# Designing a nanobody against the endoribonuclease YoeB

The target is YoeB from Lactobacillaceae: MNNWHVQAVKSARKDLKKARQSNLNRALMEIIDTLRTNPYAQTQSFEKLTPPAAGKYSRRLNSQHRVVYIIDIPSHTVTILSAWSHYE

The starting binder is a 124-residue nanobody: QVQLQESGGGLVQAGGSLRLSCAASGRTYSIVNMGWFRQAPGKEREFVAAVSLLDGSTYYADSVKGRFTISRDNAKNTVFLQMNSLKPEDTAVYYCAGNLLYGLSGDADDYFYWGKGTQVTVSS

Structure prediction before any mutation:
């Protein structure tokens, strides 16, 4: 049972609201469900971002936007840092 | 994917009681917190109370502490707001809200799902 606490930094709240109110709502919900169950799951274009020492991960909402997060293993907590990041 | 439906609103005299209910349907397993907000005419929406569906912990606005009690029935995906000692200033539309993120919050921007609201009117 991999029951992670998923939270978000204050600066990510606007992006999460934007994603929730868009056609990406279902993708966002699926990512949050995944983060609660296994934040390392090999789905949704899971990627550990460069530089590796920063400990950041991403999952895609679509071809243009990502959810970027960090994982704190001791507290069993995932923290969303951004939810509308645009990378190419 | 989650629908919230409030019930139990109405007209009540000052000093009276009402019990609001909020039933969640759809992908309810993803909701970890539920709360109540209210909005009076000409005022901003304000936080009332929240409860964790994970551990039952609660968080109240100072204006309702001691008078309102939030509770949950996880088997029915329902939360309740017991409102006692009602005052005219409690008159508002009460909205049920659901959050997917850990940590109880009084910030409306943290809530992902919202009901349509139920009117509570407290007459003097």
């Amino acid at each position: 049972m991999n029951n992670w606490h998923v939270q978000a930094v204050k600066s990510a709240r606007k992006d999460l609201k934007k994603a929730r109110q868009s056609n990406l709502n279902r993708a966002l919900m699926e990512i949050i469900d995944t983060l609660r169950t296994n934040p390392y799951a090999q789905t949704q274009s899971f990627e550990k971002l460069t530089p590796p020492a920063a400990g950041k991960y991403s999952r895609r909402l679509n071809s243009q936007h990502r959810v970027v997060y960090i994982i704190d293993i001791p507290s069993h907590t995932v923290t969303i840092l951004s939810a509308w990041s645009h990378y190419e | 994917q989650v629908q919230l439906q409030e019930s139990g609103g109405g007209l009540v005299q000052a000093g009276g009681s009402l019990r609001l209910s909020c039933a969640a349907s759809g992908r309810t397993y993803s909701i970890v917190n539920m709360g109540w907000f209210r909005q009076a005419p000409g005022k901003e929406r304000e936080f009332v109370a929240a409860v964790s569906l994970l551990d039952g912990s609660t968080y109240y606005a100072d204006s309702v502490k001691g008078r309102f009690t939030i509770s949950r029935d996880n088997a029915k995906n329902t939360v309740f707001l017991q409102m006692n000692s009602l005052k005219p200033e409690d008159t508002a539309v009460y909205y049920c809200a659901g959050n997917l993120l850990y940590g109880l919050s009084g910030d409306a921007d943290d809530y992902f799902y919202w009901g349509k609201g139920t009117q509570v009117t407290v007459s003097s």

Residues are numbered sequentially along each chain, not by an antibody scheme. All structures and changes in binding described here are computed, and none has been measured experimentally.

## The site

The target's helices present basic residues, including Arg13, Lys14, Lys17, Arg20 and Arg36, alongside the hydrophobic Leu16, Leu28, Met29 and Ile32. Its strands contribute His5, Val6, Gln7, Ala8 and Ile80.

The starting nanobody binds mainly through CDR3 in the model. Its Leu100 and Phe112 rest on target Met29 and Ile32, and its Leu101 on target Val6. Binder Tyr102 lies against target His5 and pairs its backbone with that of Val6. Binder Asp109 and Asp110 form salt bridges with target Lys17 and Arg13, respectively. In CDR1, Ser30 makes a backbone hydrogen bond to target Arg36, while Arg27 bridges to target Glu30 and Asp33 but sits near the like-charged Arg26.

Each round makes substitutions in the parent sequence, meaning the best design so far, and is compared with it.

## Round 1: Leu100Tyr/Asp109Met

Leu100Tyr/Asp109Met is predicted to be deleterious, and the parent stays. No reliable pose emerges. Tyrosine may be too bulky for the place leucine occupies on target Met29 and Ile32, and uncharged methionine cannot keep the salt bridge to target Lys17. Either could be responsible.

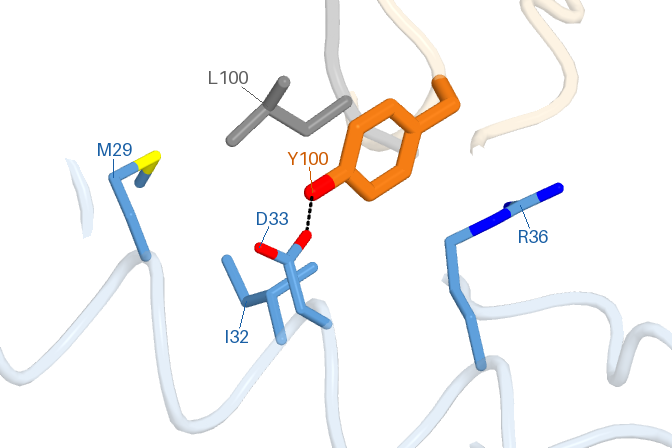
Leu100Tyr near target Met29, Ile32, Asp33 and Arg36, with the old side chain gray, the new one orange and target residues blue. Dashes in these pictures mark polar contacts in a single prediction; a bond that most other predictions lack is treated as absent in the text.

## Round 2: Tyr29Trp/Leu100Val

With Tyr29Trp/Leu100Val, predicted affinity rises sharply, and this becomes the parent sequence. In CDR1, Trp29 only grazes target Asp33 and Arg36, as tyrosine did. Val100 keeps the packing on target Met29 and Ile32 and adds a backbone hydrogen bond to Arg36, while binder Asp109 gains one to target Arg20. The shorter side chain may let CDR3 settle closer, though the two substitutions cannot be credited separately.

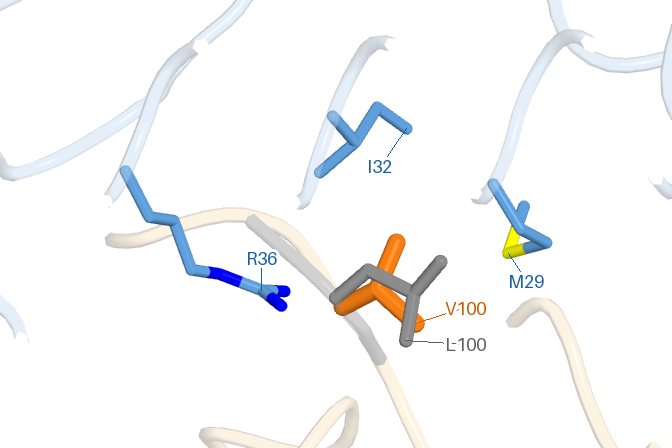
Leu100Val beside target Met29, Ile32 and Arg36.

## Round 3: Leu101Glu/Asp107Tyr

Leu101Glu/Asp107Tyr gives a much poorer predicted binder and is discarded. Its placement is uncertain. Glutamate puts a charge where leucine covers target Val6, which is probably costly, and tyrosine removes an acid from the fringe of target Arg13.

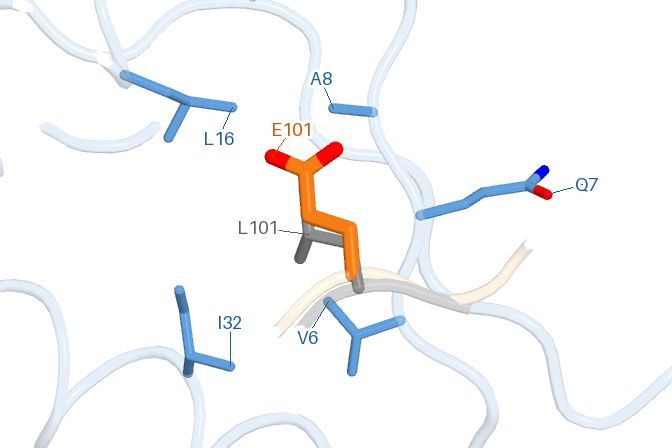
Leu101Glu laid onto the parent's pose, near target Val6, Ala8, Leu16 and Ile32.

## Round 4: Tyr102Leu

On its own, Tyr102Leu is predicted to weaken binding, so tyrosine stays. Leucine still packs on target His5 and preserves the backbone hydrogen bond with Val6. The contacts therefore do not explain the loss, although a purely aliphatic side chain may be a poorer partner for a polar imidazole.

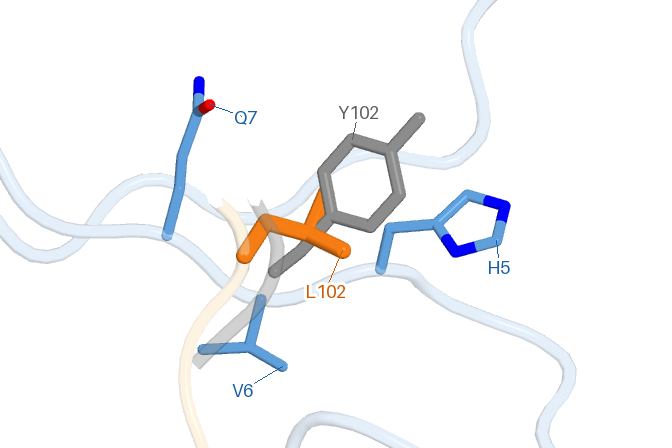
Tyr102Leu beside target His5, Val6 and Gln7.

## Round 5: Ser30Tyr

Ser30Tyr is predicted to be neutral and is not carried forward. Tyrosine keeps the backbone hydrogen bond to target Arg36 and adds packing on Met29. Binder Trp29 also gains a backbone bond to Arg36, and binder Phe112 reaches target Leu28. Extra contacts do not necessarily raise predicted affinity.

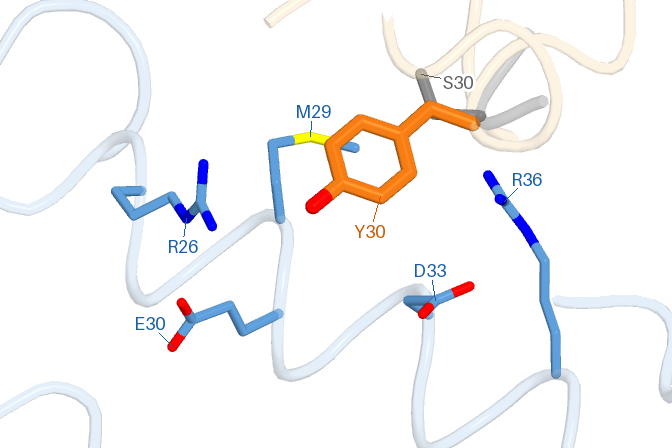
Ser30Tyr among target Arg26, Met29, Asp33 and Arg36.

## Round 6: Tyr102Phe

Tyr102Phe is predicted to be strongly damaging, leaving the parent in place. Only a hydroxyl is removed, yet the model no longer docks the nanobody with confidence. Together with the leucine result, this suggests that a polar group helps beside target His5, though the parent shows no hydroxyl bond that would account for so large an effect.

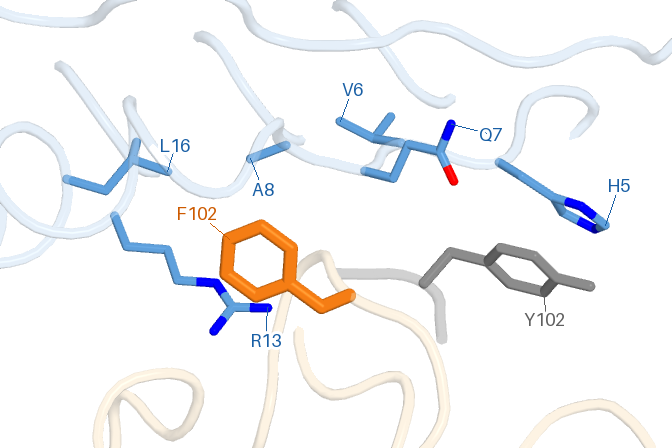
Tyr102Phe laid onto the parent's pose, near target His5, Val6 and Gln7.

## Round 7: Val32Glu/Asp109Trp

Predicted affinity falls with Val32Glu/Asp109Trp, and neither substitution is kept. Binder Val32 hardly reaches target Arg36, whereas glutamate packs against it and forms a salt bridge. Trp109 retains the backbone bond to target Arg20 but trades the Lys17 salt bridge for packing. The new ion pair may not make up for the old one.

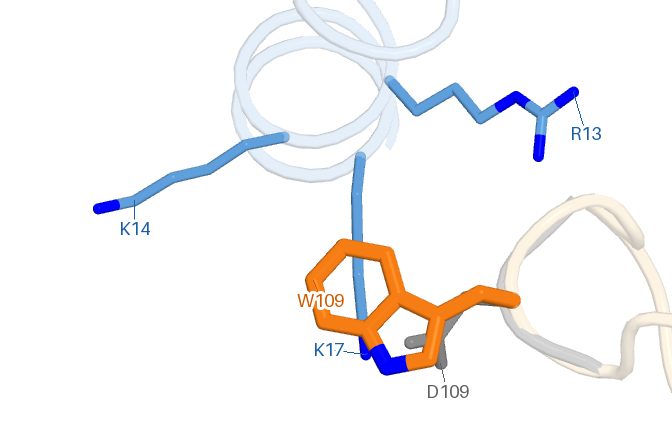
Asp109Trp beside target Arg13, Lys14 and Lys17.

## Round 8: Leu101Val/Asp107Pro

The pair Leu101Val/Asp107Pro is predicted to weaken binding greatly and is dropped. There is no dependable structure to inspect. Valine may be too short to cover target Val6 as leucine does, while proline removes the charge near target Arg13 and restricts the loop's backbone.

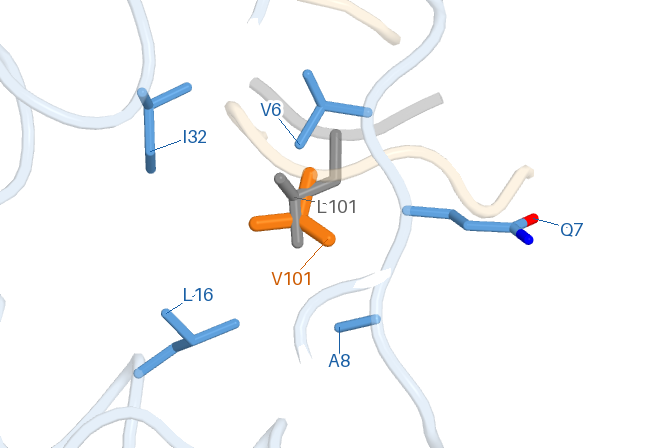
Leu101Val near target Val6, Ala8, Leu16 and Ile32.

## Round 9: Asp110Ser/Tyr113Phe

Asp110Ser/Tyr113Phe is predicted to be beneficial and becomes the parent sequence. Serine replaces aspartate's packing and salt bridge on target Arg13 with a hydrogen bond, and binder Asp107 now packs on that arginine and bridges to it. Phe113 packs on target Met29, which tyrosine only brushed, and binder Phe112 gains target Leu28. Either the rearrangement around Arg13 or the fuller hydrophobic cover could explain the gain.

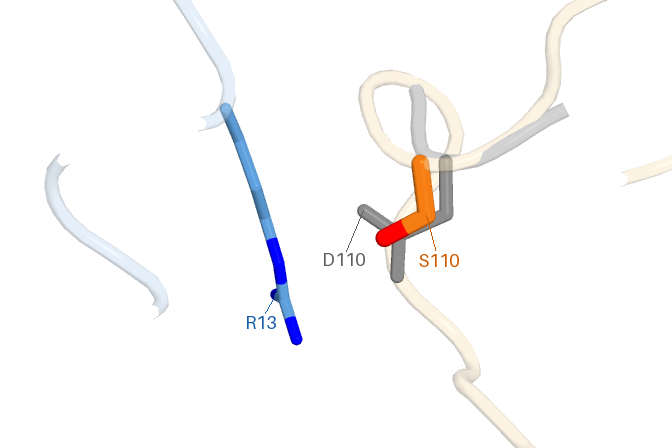
Asp110Ser beside target Arg13.

## Round 10: Tyr102Ser/Phe112Trp

The Tyr102Ser/Phe112Trp variant is a poorer predicted binder and is set aside. Serine keeps the backbone bond with target Val6 but no longer packs on His5. Trp112 still covers target Arg20, Leu28 and Met29, yet both it and binder Val100 lose target Ile32. Serine may be too short, or the larger ring may lift the loop off the helix.

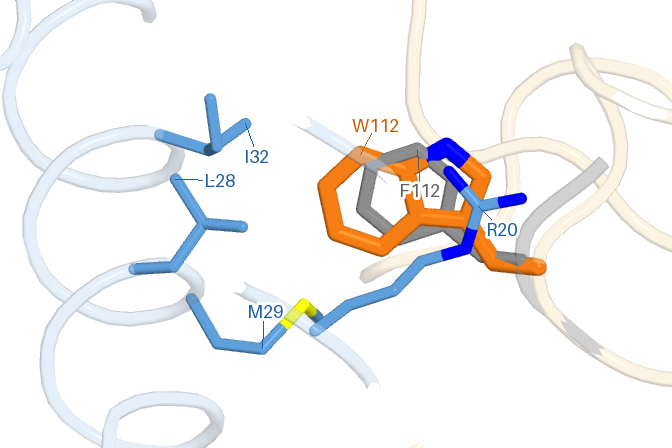
Phe112Trp against target Arg20, Leu28, Met29 and Ile32.

## Round 11: Val32Ala/Ser110His

For Val32Ala/Ser110His, predicted affinity falls steeply, and the parent is retained. The pose is unreliable. Histidine could crowd target Arg13, where serine makes a hydrogen bond. Binder Val32 has little contact with target Arg36 to lose, but shortening it might alter the shape of the loops.

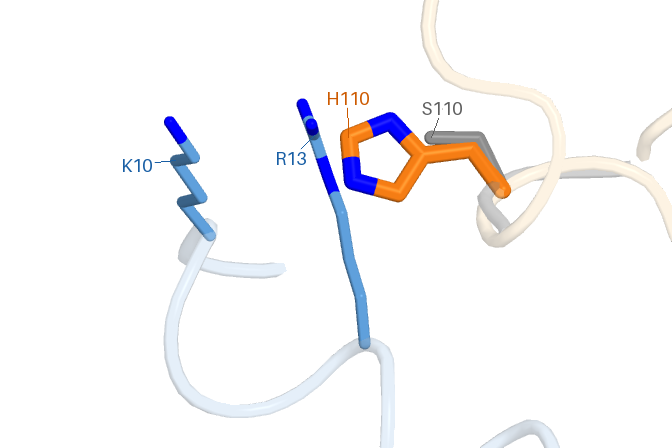
Ser110His laid onto the parent's pose, near target Lys10 and Arg13.

## Round 12: Trp29Tyr/Val100Leu

Trp29Tyr/Val100Leu, which restores two starting residues, is predicted to be deleterious, so Trp29 and Val100 remain. Either aromatic at binder position 29 merely skims target Asp33. Leu100 keeps valine's contacts, including the backbone bond to target Arg36, so that bond does not require valine. However, binder Phe112 loses target Leu28 and Met29, suggesting that leucine's extra bulk may disturb a neighbor's packing.

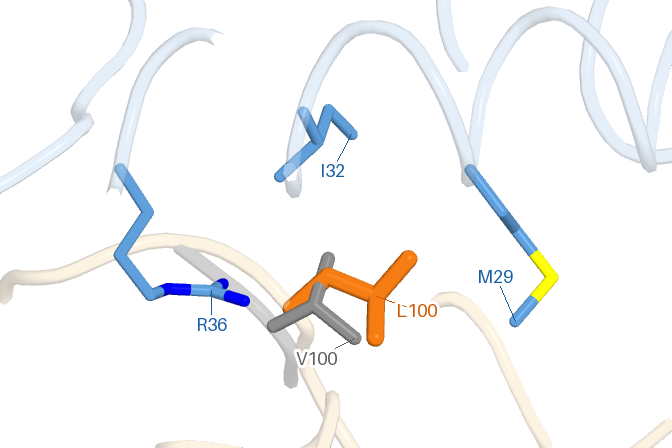
Val100Leu beside target Met29, Ile32 and Arg36.

## Round 13: Val100Asp/Tyr102Met

Combining Val100Asp/Tyr102Met is predicted to be highly damaging, and the parent stands. The model finds no convincing binding mode. Aspartate would press a charge against target Met29 and Ile32, and methionine offers little polarity to target His5. Both changes are plausible liabilities.

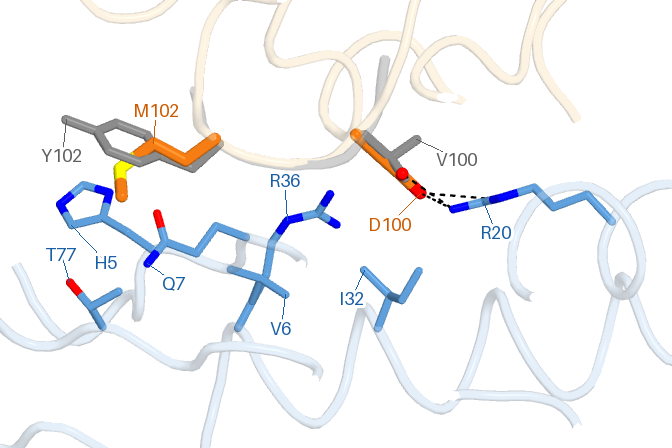
Val100Asp/Tyr102Met near target His5, Val6, Ile32 and Arg36.

## Round 14: Tyr102Ser/Phe112Asp

Tyr102Ser/Phe112Asp makes a far poorer predicted binder and is not adopted. The same serine accompanied a confident pose in round 10, but here there is none. This points toward Asp112, which could in principle pair with target Arg20 but cannot replace an aromatic ring on Leu28, Met29 and Ile32.

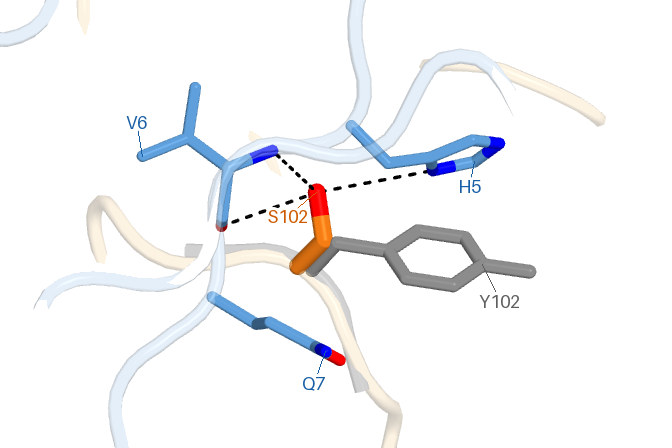
Tyr102Ser beside target His5, Val6 and Gln7.

## Round 15: Ser30Glu/Leu101Met

Ser30Glu/Leu101Met is predicted to weaken binding substantially, and both are discarded. Binder Glu30 keeps the backbone bond to target Arg36 and adds packing on Met29. Met101 extends beyond leucine's partners, target Val6 and Ile32, to Gln7, Leu16 and Ile80. These contacts leave the decline unexplained. Repulsion between the new glutamate and target Asp33 is one possibility, and methionine's flexibility another.

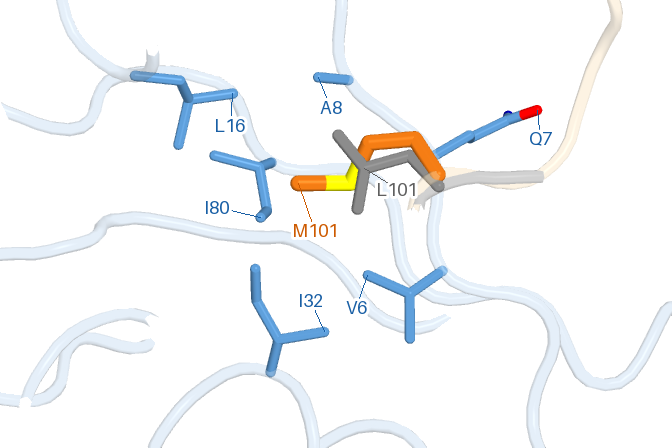
Leu101Met among target Val6, Gln7, Leu16, Ile32 and Ile80.

## Round 16: Asp107Tyr/Asp109Gly

With Asp107Tyr/Asp109Gly, predicted affinity falls a long way, so the aspartates stay. No trustworthy pose results. In the parent, Asp107 bridges to target Arg13, and Asp109 to both Lys14 and Lys17. Removing both acids probably leaves this basic helix poorly complemented, and glycine may also loosen the loop.

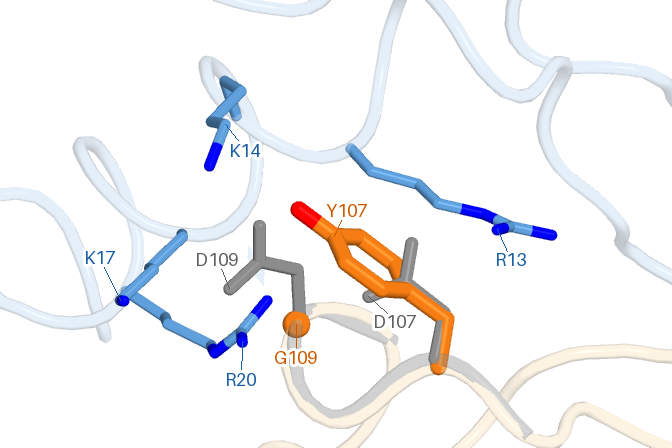
Asp107Tyr/Asp109Gly laid onto the parent's pose, near target Arg13, Lys14, Lys17 and Arg20.

## Round 17: Val32Tyr/Tyr102Leu

Val32Tyr/Tyr102Leu is predicted to be strongly deleterious and goes no further. Binder Tyr32 packs on target Arg36, but Leu102 loses both target His5 and the backbone bond with Val6, only grazing Ala8 and Leu16. Leucine kept those contacts in round 4, on an earlier parent, so the bulky Tyr32 may be helping to shift the pose.

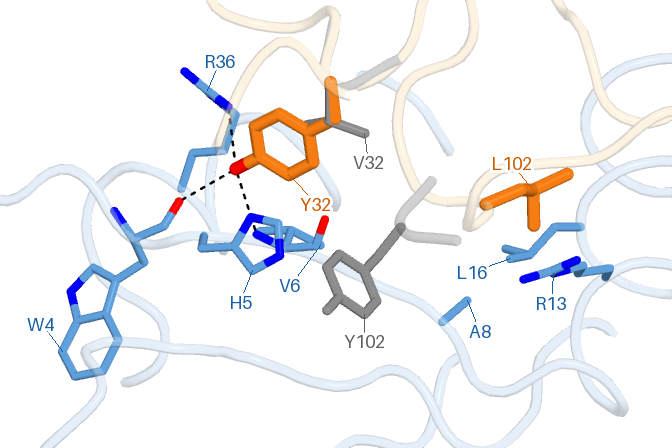
Val32Tyr/Tyr102Leu with the parent laid onto the new pose, near target His5, Val6, Ala8, Leu16 and Arg36.

## Round 18: Tyr102Glu

The single substitution Tyr102Glu is predicted to be advantageous and becomes the parent sequence. Glutamate keeps the packing on target His5 and the backbone bond with Val6, and adds a hydrogen bond to His5. A side chain both long enough to reach the histidine and able to bond with it seems to suit this position. That reading fits the results with nonpolar leucine, phenylalanine and methionine, and with short serine.

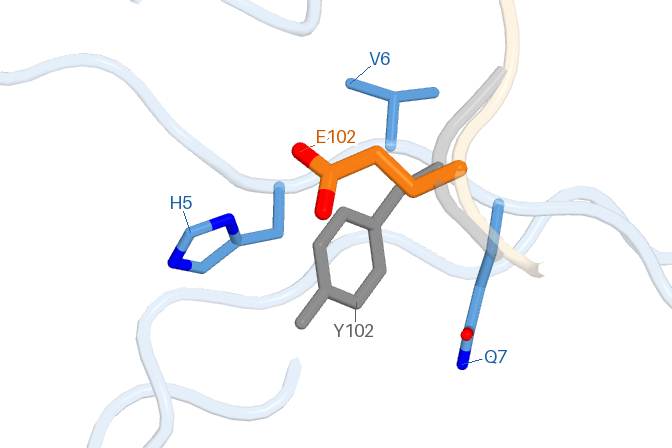
Tyr102Glu beside target His5, Val6 and Gln7.

## The resulting design

The best design carries Tyr29Trp/Leu100Val/Tyr102Glu/Asp110Ser/Tyr113Phe. It has a confidently modelled interface and is a far better predicted binder than the start.

Its sequence is: QVQLQESGGGLVQAGGSLRLSCAASGRTWSIVNMGWFRQAPGKEREFVAAVSLLDGSTYYADSVKGRFTISRDNAKNTVFLQMNSLKPEDTAVYYCAGNVLEGLSGDADSYFFWGKGTQVTVSS

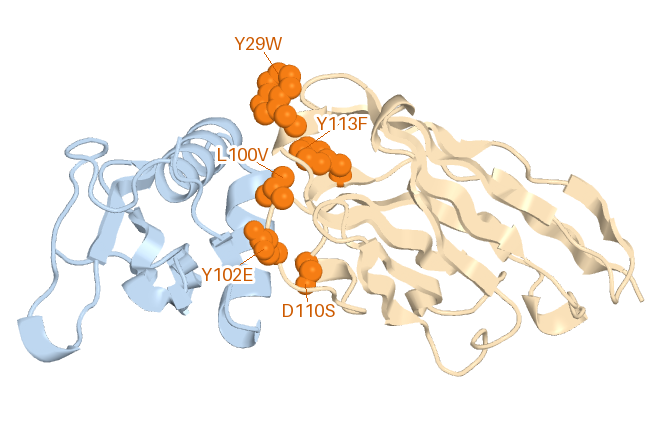
The whole final complex, with the target pale blue, the binder pale orange and side chains that differ from the start as orange spheres.

## What this target wants from a binder

The predictions favor a CDR3 that covers the target's hydrophobic surface with closely fitted side chains. Binder Val100 sits on target Met29 and Ile32, Leu101 on Val6, Ile32 and Ile80, and Phe112 on Arg20, Leu28, Met29 and Ile32. Charges at these positions appear only in much poorer predicted binders, and extra bulk at 100 or 112 also accompanies losses, though all these changes came in pairs. Trp29 and Phe113 arrive in favorable pairs, but their individual value is unresolved.

Along the basic helix, the models favor keeping binder Asp107 for target Arg13 and Asp109 for Lys14 and Lys17, with a small polar residue such as serine at 110. Backbone hydrogen bonds link binder residues 30 and 100 to target Arg36, and 109 and 111 to Arg20.

At the strand edge, the predictions favor preserving the backbone bond between binder position 102 and target Val6, with a side chain such as glutamate that can hydrogen-bond to His5. They disfavor nonpolar replacements there, and give no support to enlarging binder positions 30 or 32 simply to add contacts.